The target is a bacterial DUF86 domain-containing protein.

Target sequence: MKSNKTYLQHILEMISRIESATSGGKDAFVGSALHQDAVLRNLHTMTETTQRLSADFKKSNPEIEWATLAAFRNVLVHDYLGIDIEVVWAVVTKDIPDFKGKISKILSDLA

Starting nanobody, with both chains numbered sequentially rather than by an antibody scheme: DVQLVESGGGLVQPGGSLRLSCAASESIIVKSPMAWYRQGPGEQRELVAVITVLGSKQYADSVKGRFTISRDNAKNMVYLLMSNLRPEDTAVYYCNRYNKSPWGQGTQVTVSS

Predicted structure:
Amino acid sequence: MKSNKTYLQHILEMISRIESATSGGKDAFVGSALHQDAVLRNLHTMTETTQRLSADFKKSNPEIEWATLAAFRNVLVHDYLGIDIEVVWAVVTKDIPDFKGKISKILSDLA
Amino acid sequence: DVQLVESGGGLVQPGGSLRLSCAASESIIVKSPMAWYRQGPGEQRELVAVITVLGSKQYADSVKGRFTISRDNAKNMVYLLMSNLRPEDTAVYYCNRYNKSPWGQGTQVTVSS
């Protein structure tokens, strides 16, 4: 059984892969099925990994909207083809930086 | 085909509060950024608040600290809690998903003494 610390490290790794796949800007992202698939894959794995964090850990970190992450994971699993790629770009540019910052701070505090 | 219906507007005194509601016809609140916009008389529609897919919240500088956007995914609802209202907040308020047509009819907020 992996620790909460290990899961947080995996989340940051998946974010790093998302960042790499979107570093070319919006037009490049919208025009590349390869980068779109990489981002969707890592968003799915990232949100699934958040579900493995312990209940007590999530309770101690309420600044992260855990239920919203779970709801988004369900969209990625059950409505994959219905996801608007503009929404994916918005998640990457508007959500991921904030989420990364929160995860990084929590990880730093555990060290 | 998604329908968004705004409600909760009204006449309120300066310093007062209102809670606007945005009802969605289906489960799109978790699939899209949601936003509140407003348009005063003779003005362009301006962005007021955004709640992102993963729950980050952003506000226009003119409303920071006074307005709060929120959502209830189970009810397919988005809200705008407006506190310490000022006459310049007078406008028709619209709920929209990432500035997509078509727009609803909006809900009028009037702040006057």
């Amino acid at each position: 059984m992996k620790s909460n610390k290990t899961y947080l490290q995996h989340i940051l790794e998946m974010i790093s892969r998302i960042e790499s796949a979107t570093s070319g800007g919006k037009d490049a992202f919208v025009g590349s099925a390869l980068h779109q698939d990489a981002v969707l894959r890592n968003l799915h794995t990232m949100t699934e990994t958040t579900q493995r964090l312990s209940a007590d850990f999530k309770k101690s970190n309420p600044e992260i909207e855990w239920a919203t992450l779970a709801a988004f994971r369900n969209v990625l699993v059950h409505d994959y083809l219905g996801i608007d790629i503009e929404v994916v770009w918005a998640v990457v540019t508007k959500d991921i930086p904030d989420f990364k910052g929160k995860i990084s701070k929590i990880l730093s505090d555990l060290a | 085909d998604v329908q968004l219906v705004e409600s909760g507007g009204g006449l309120v005194q300066p310093g007062g509060s209102l809670r606007l509601s945005c009802a969605a016809s289906e489960s799109i609140i978790v699939k899209s950024p949601m936003a509140w916009y407003r348009q005063g008389p003779g003005e362009q529609r301006e962005l007021v608040a955004v709640i992102t897919v993963l729950g980050s919240k952003q506000y226009a500088d003119s409303v920071k600290g006074r307005f709060t956007i929120s959502r209830d995914n189970a009810k397919n609802m988005v809200y705008l809690l407006m506190s310490n209202l000022r006459p310049e907040d007078t406008a028709v308020y619209y709920c929209n998903r990432y500035n997509k047509s078509p727009w609803g009819q909006g809900t009028q907020v009037t702040v006057s003494s």

All structures and outcomes here were predicted by computer, not measured, and real binding may differ.

The first variant carried L54R in the nanobody's CDR2 and ranked lower than the starting design. The leucine had packed against the target's L69, F72, V91 and D95, and formed a backbone hydrogen bond to D95. With arginine, no reliable binding pose was predicted. A long, charged side chain was probably a poor match for this largely hydrophobic patch.

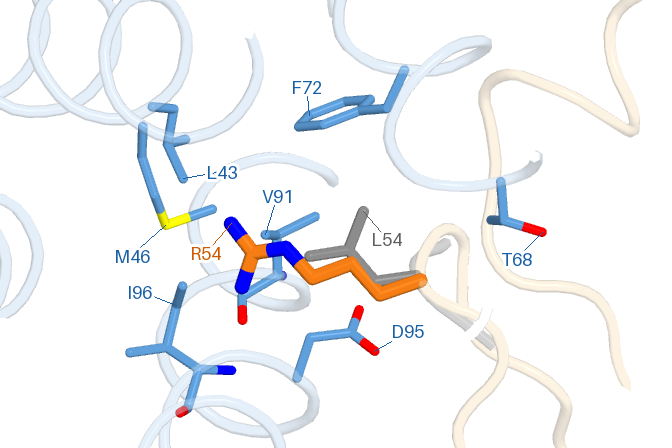
L54R overlaid on the earlier design's pose near target M46, F72, V91 and D95, with the old side chain gray, the new one orange and target residues blue. These views use one predicted model apiece and draw its polar contacts as dashes; some don't hold up in repeat predictions, and the text doesn't count them.

L54A, at the same position, also ranked lower, and the model could not place this variant with confidence either. Alanine is nonpolar, but its methyl group presumably fell short of the target's L69, F72 and V91. Leucine stayed.

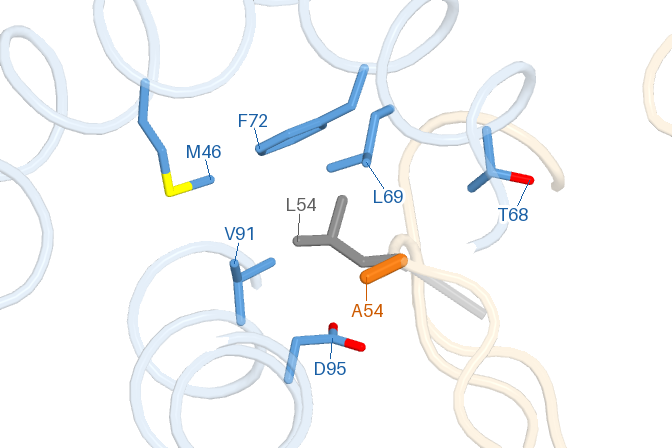
L54A overlaid on the earlier design's pose, with target L69, F72, V91 and D95.

Further along CDR2, S56N ranked higher and became the working design. Serine had hydrogen-bonded to the target's D98, whereas asparagine bonded to D95 and packed against D98. The longer side chain may have helped by engaging both acidic residues, although the nanobody's T52 lost its packing on D95.

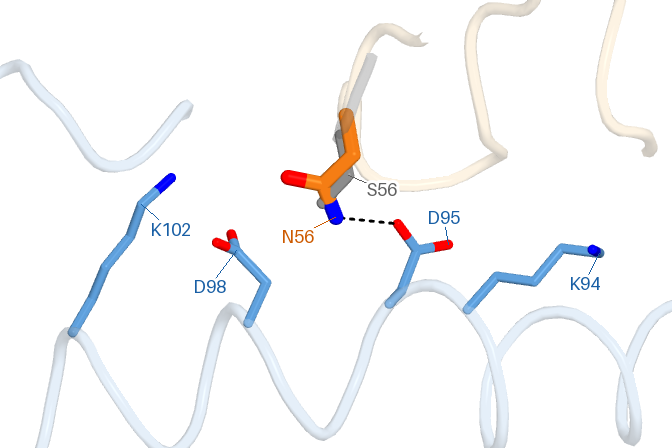
S56N beside target K94, D95, D98 and K102.

The CDR1 substitution P33T produced a higher-ranking variant and was carried forward. Proline had only grazed the target's A90, and threonine lay just as lightly against V87 and A90. Elsewhere, the nanobody's V30 gained packing on target V75, and its T52 on target K94. Its V53 and L54 both lost their packing on target V91, and V53 also lost a backbone hydrogen bond to D95. Removing the proline ring may have let the loops settle differently, but these mixed changes did not clearly explain the gain.

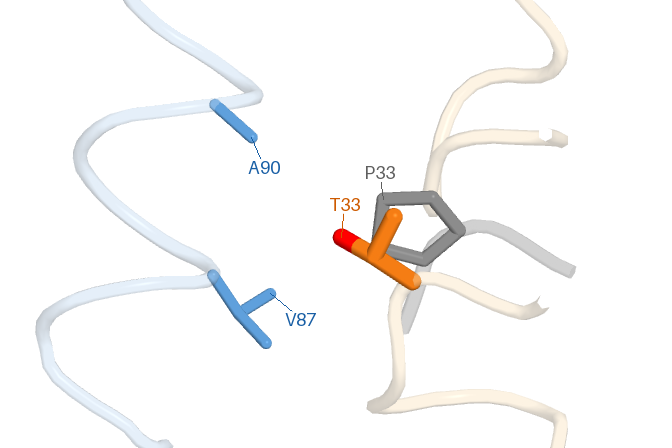
P33T beside target V87 and A90.

With Q58E in CDR2, the rank stayed about level. Glutamine had scarcely reached the target's K94, while glutamate packed against it and formed a salt bridge. The nanobody's N56 also picked up a hydrogen bond to target D95 and packing on D98. Exposed charge pairs often yield little because both partners must shed water, which may have applied here. The working design kept Q58.

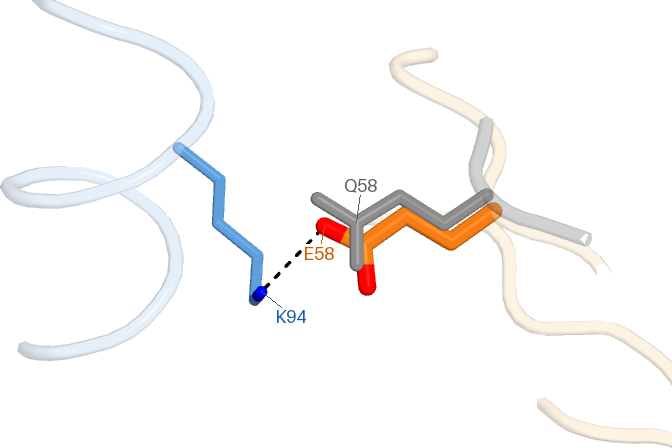
Q58E beside target K94.

T52N, also in CDR2, ranked far lower. Threonine had packed against the target's K94 and D95 and hydrogen-bonded to D95, but the asparagine variant had no dependable pose. Exchanging a methyl group and hydroxyl for a polar amide may have spoiled the packing, though there were no new contacts from which to judge.

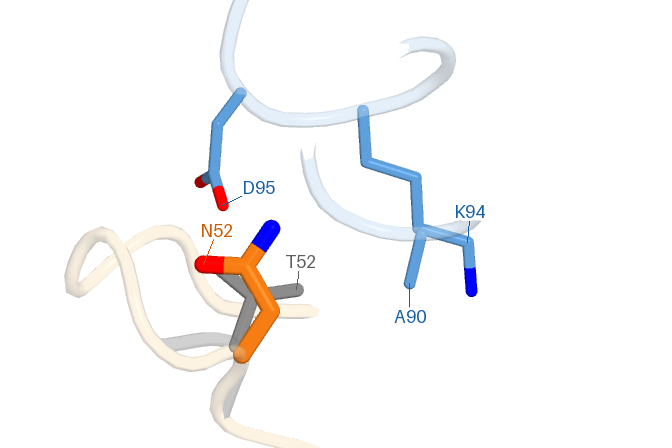
T52N overlaid on the earlier design's pose, with target A90, K94 and D95.

N56S restored the original serine, ranked higher and was adopted. In the working design, asparagine had been left with only a backbone hydrogen bond to the target's D95. Serine kept that bond, added another to D95, and both packed against target K94 and bonded to its backbone. The nanobody's L54 also regained its packing on target V91. The comparison between serine and asparagine had thus reversed since P33T came in, suggesting that the preference at position 56 depended on how the neighboring loops sat.

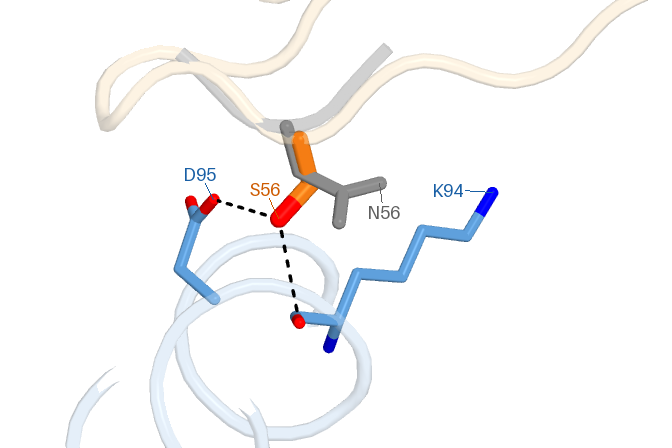
N56S beside target K94 and D95.

The variant with L54T ranked far below the working design, which now differed from the start only by P33T. Leucine had been lying against the target's T68, L69, F72, V91 and D95, with its backbone bonded to D95. Threonine gave no trustworthy pose. Being shorter and partly polar, it probably could not cover the same hydrophobic surface.

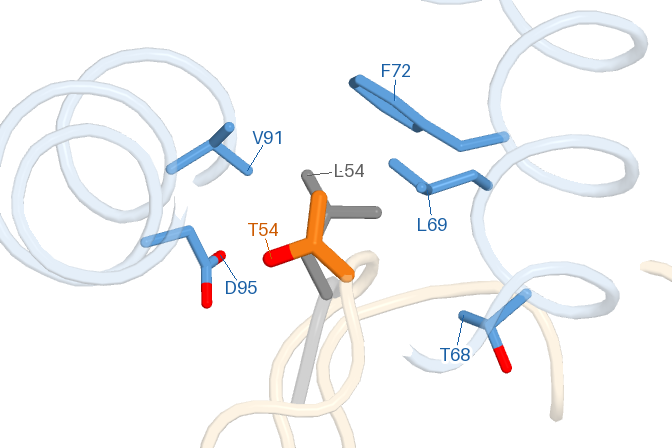
L54T among target T68, L69, F72, V91 and D95.

T52S lowered the rank. Serine preserved the hydrogen bond to the target's D95 but lost threonine's packing on K94, and new packing between the nanobody's V53 and target V91 did not make up the difference. Since serine is threonine without a methyl group, this suggested that nonpolar contact with the lysine's hydrocarbon chain was worth having.

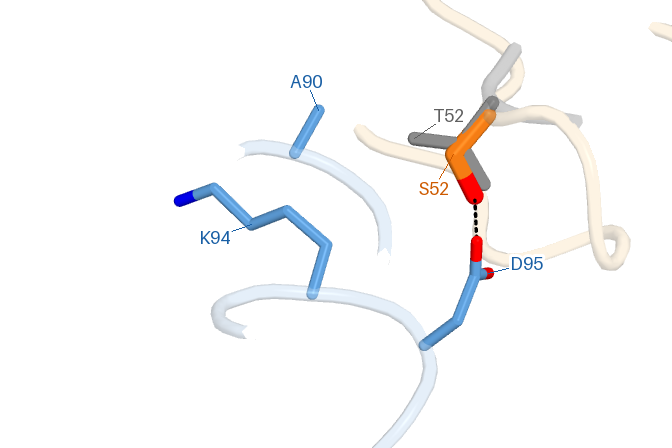
T52S beside target A90, K94 and D95.

Removing the side chain at position 54 with L54G sent the variant far down the ranking. In place of leucine's contacts with the target's T68, L69, F72, V91 and D95, the model found no convincing pose. Glycine offers no side-chain packing and loosens the backbone. Together with arginine, alanine and threonine, it pointed to a need for a sizeable hydrophobic residue here.

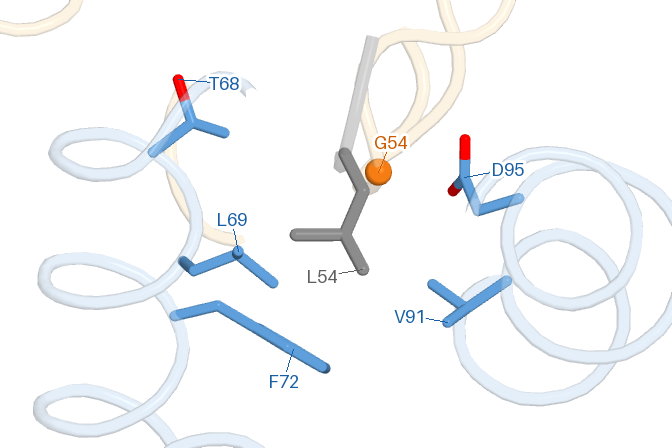
L54G overlaid on the earlier design's pose, with target T68, L69, F72, V91 and D95.

Back in CDR1, T33S ranked lower. Both residues only brushed the target's V87 and A90, so the contacts did not account for the drop. Threonine's branched side chain may have supported the local backbone shape better.

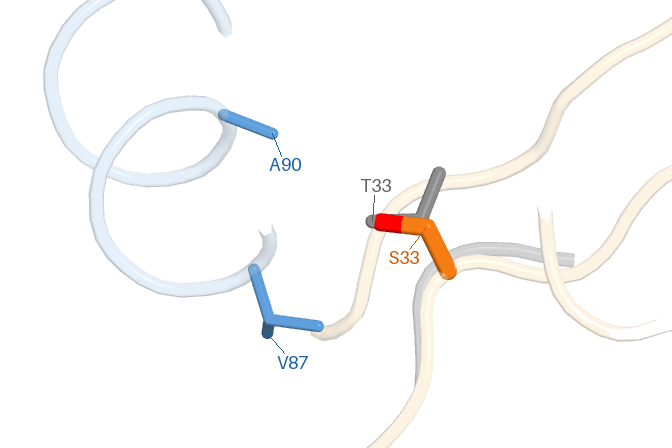
T33S beside target V87 and A90.

A lower rank also followed T33N. Asparagine packed against the target's V87, which threonine had only skimmed, but the nanobody's L54 lost its backbone hydrogen bond to target D95. Closer contact in CDR1 may have come at the expense of CDR2's fit, and T33 was retained.

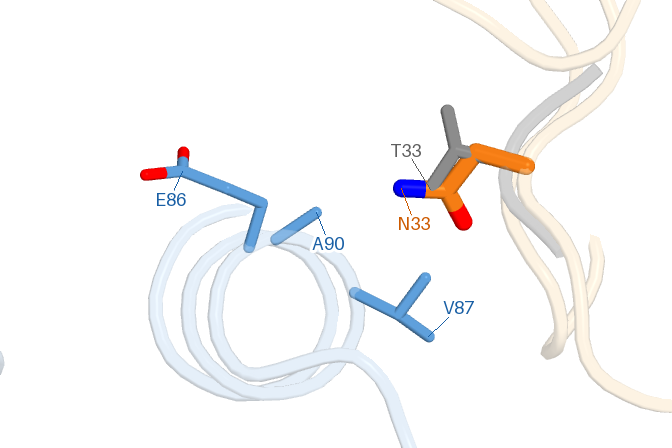
T33N beside target E86, V87 and A90.

K31P, in the same loop, ranked far lower. Lysine had laid its hydrocarbon chain on the target's V75 and formed a salt bridge with D79. The proline variant could not be positioned reliably. Proline lacks both the reach and the charge of lysine and also restricts the backbone, and any of these differences could have been responsible.

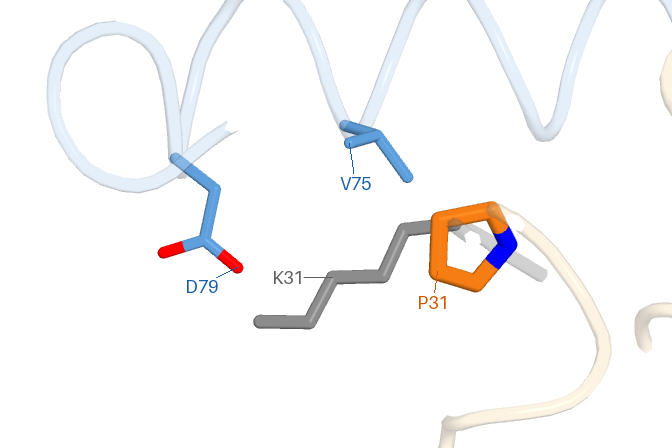
K31P overlaid on the earlier design's pose, with target V75 and D79.

The CDR2 substitution G55R ranked below the working design. Glycine had made only faint contact with the target's D95, while arginine formed a salt bridge with E65 and a hydrogen bond to T68. However, the nanobody's L54 lost its packing on target V91 and its backbone bond to D95, and its V30 came away from target V75. The new polar contacts seemed to have cost more important ones, perhaps because the turn needed glycine's small size or backbone freedom.

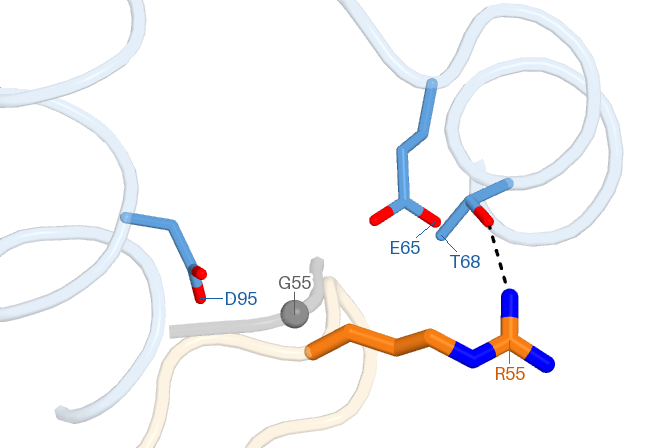
G55R beside target E65, T68 and D95.

For S32G in CDR1, the rank was far lower. Serine and glycine alike made only marginal contact with the target's V87, but the interface shifted around them. The nanobody's V30, T52 and V53 lost packing on target V75, K94 and V87, respectively, while its V53 gained packing on target V91 and its N73 bonded to target T68. Serine may have been holding CDR1 in shape, a role that direct contacts would not reveal.

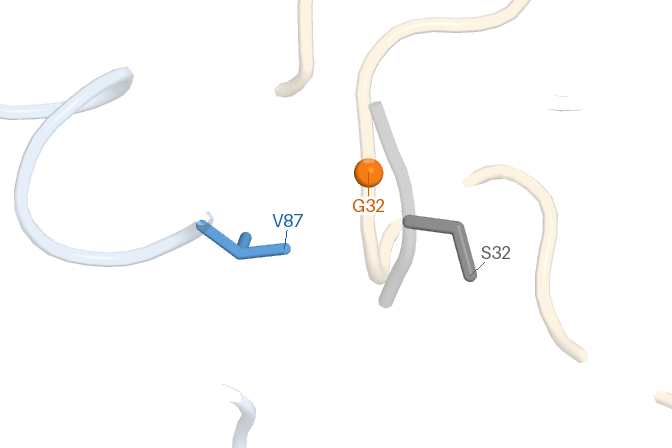
S32G beside target V87.

T52Y ranked higher and became the working design. Tyrosine gave up threonine's hydrogen bond to the target's D95 and packed against A90 as well as K94. The nanobody's V53 and G55 gained backbone hydrogen bonds to target D95, and V53 moved its packing from target V87 to V91. Meanwhile, the nanobody's L54 lost its packing on target T68, and its S56 on target K94. The aromatic ring probably supplied a broader surface for the alanine and the lysine's chain. Taken with the serine and asparagine variants, this suggested that packing counted for more at position 52 than a polar group of its own directed at D95.

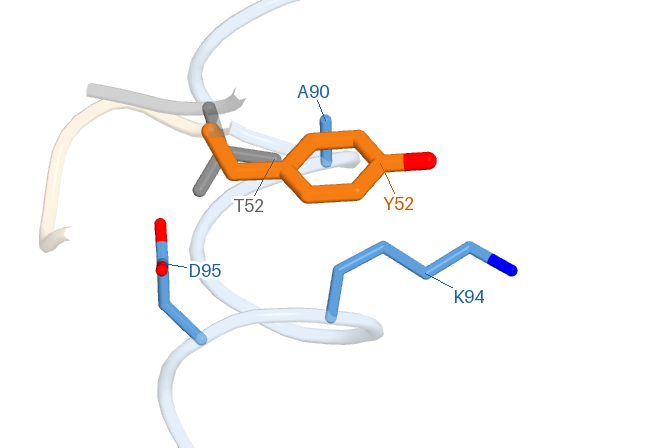
T52Y beside target A90, K94 and D95.

This variant was the best design overall. It differed from the start by P33T and T52Y, ranked far higher, and had a confidently predicted interface.

Final sequence: DVQLVESGGGLVQPGGSLRLSCAASESIIVKSTMAWYRQGPGEQRELVAVIYVLGSKQYADSVKGRFTISRDNAKNMVYLLMSNLRPEDTAVYYCNRYNKSPWGQGTQVTVSS

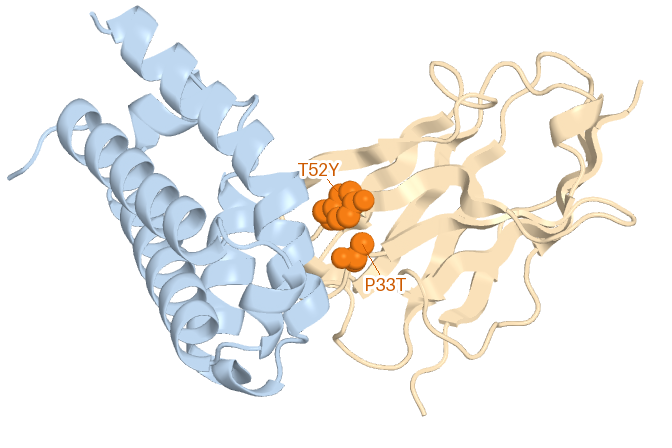
The final complex, with the target pale blue, the nanobody pale orange and the side chains that differ from the start as orange spheres.

For this target, the predictions favored a CDR2 that set hydrophobic side chains against a helical surface. The nanobody's L54 covered target L69, F72 and V91, with V53 beside it on F72 and V91, and the aromatic Y52 lay on target A90 and K94. The target's D95 was the polar anchor, hydrogen-bonding to the backbone along nanobody residues 53 to 56. That arrangement favored glycine at 55 and, once T33 was present, serine at 56.

In CDR1, the predictions favored the long, positive K31 reaching across target V75 to D79, along with serine at 32 and threonine at 33, both probably for loop shape. The nanobody's V30 on target A71 and V75, and the salt bridge from K100 in CDR3 to target D84, completed the modelled interface, though neither position was varied.

The changes to avoid, as predicted, were small, polar or charged residues at 54, serine or asparagine at 52, proline at 31 and glycine at 32. Extra salt bridges from positions 55 and 58 brought no predicted benefit, so preserving the hydrophobic packing and the backbone bonds to target D95 appeared to matter more than adding charge pairs around them.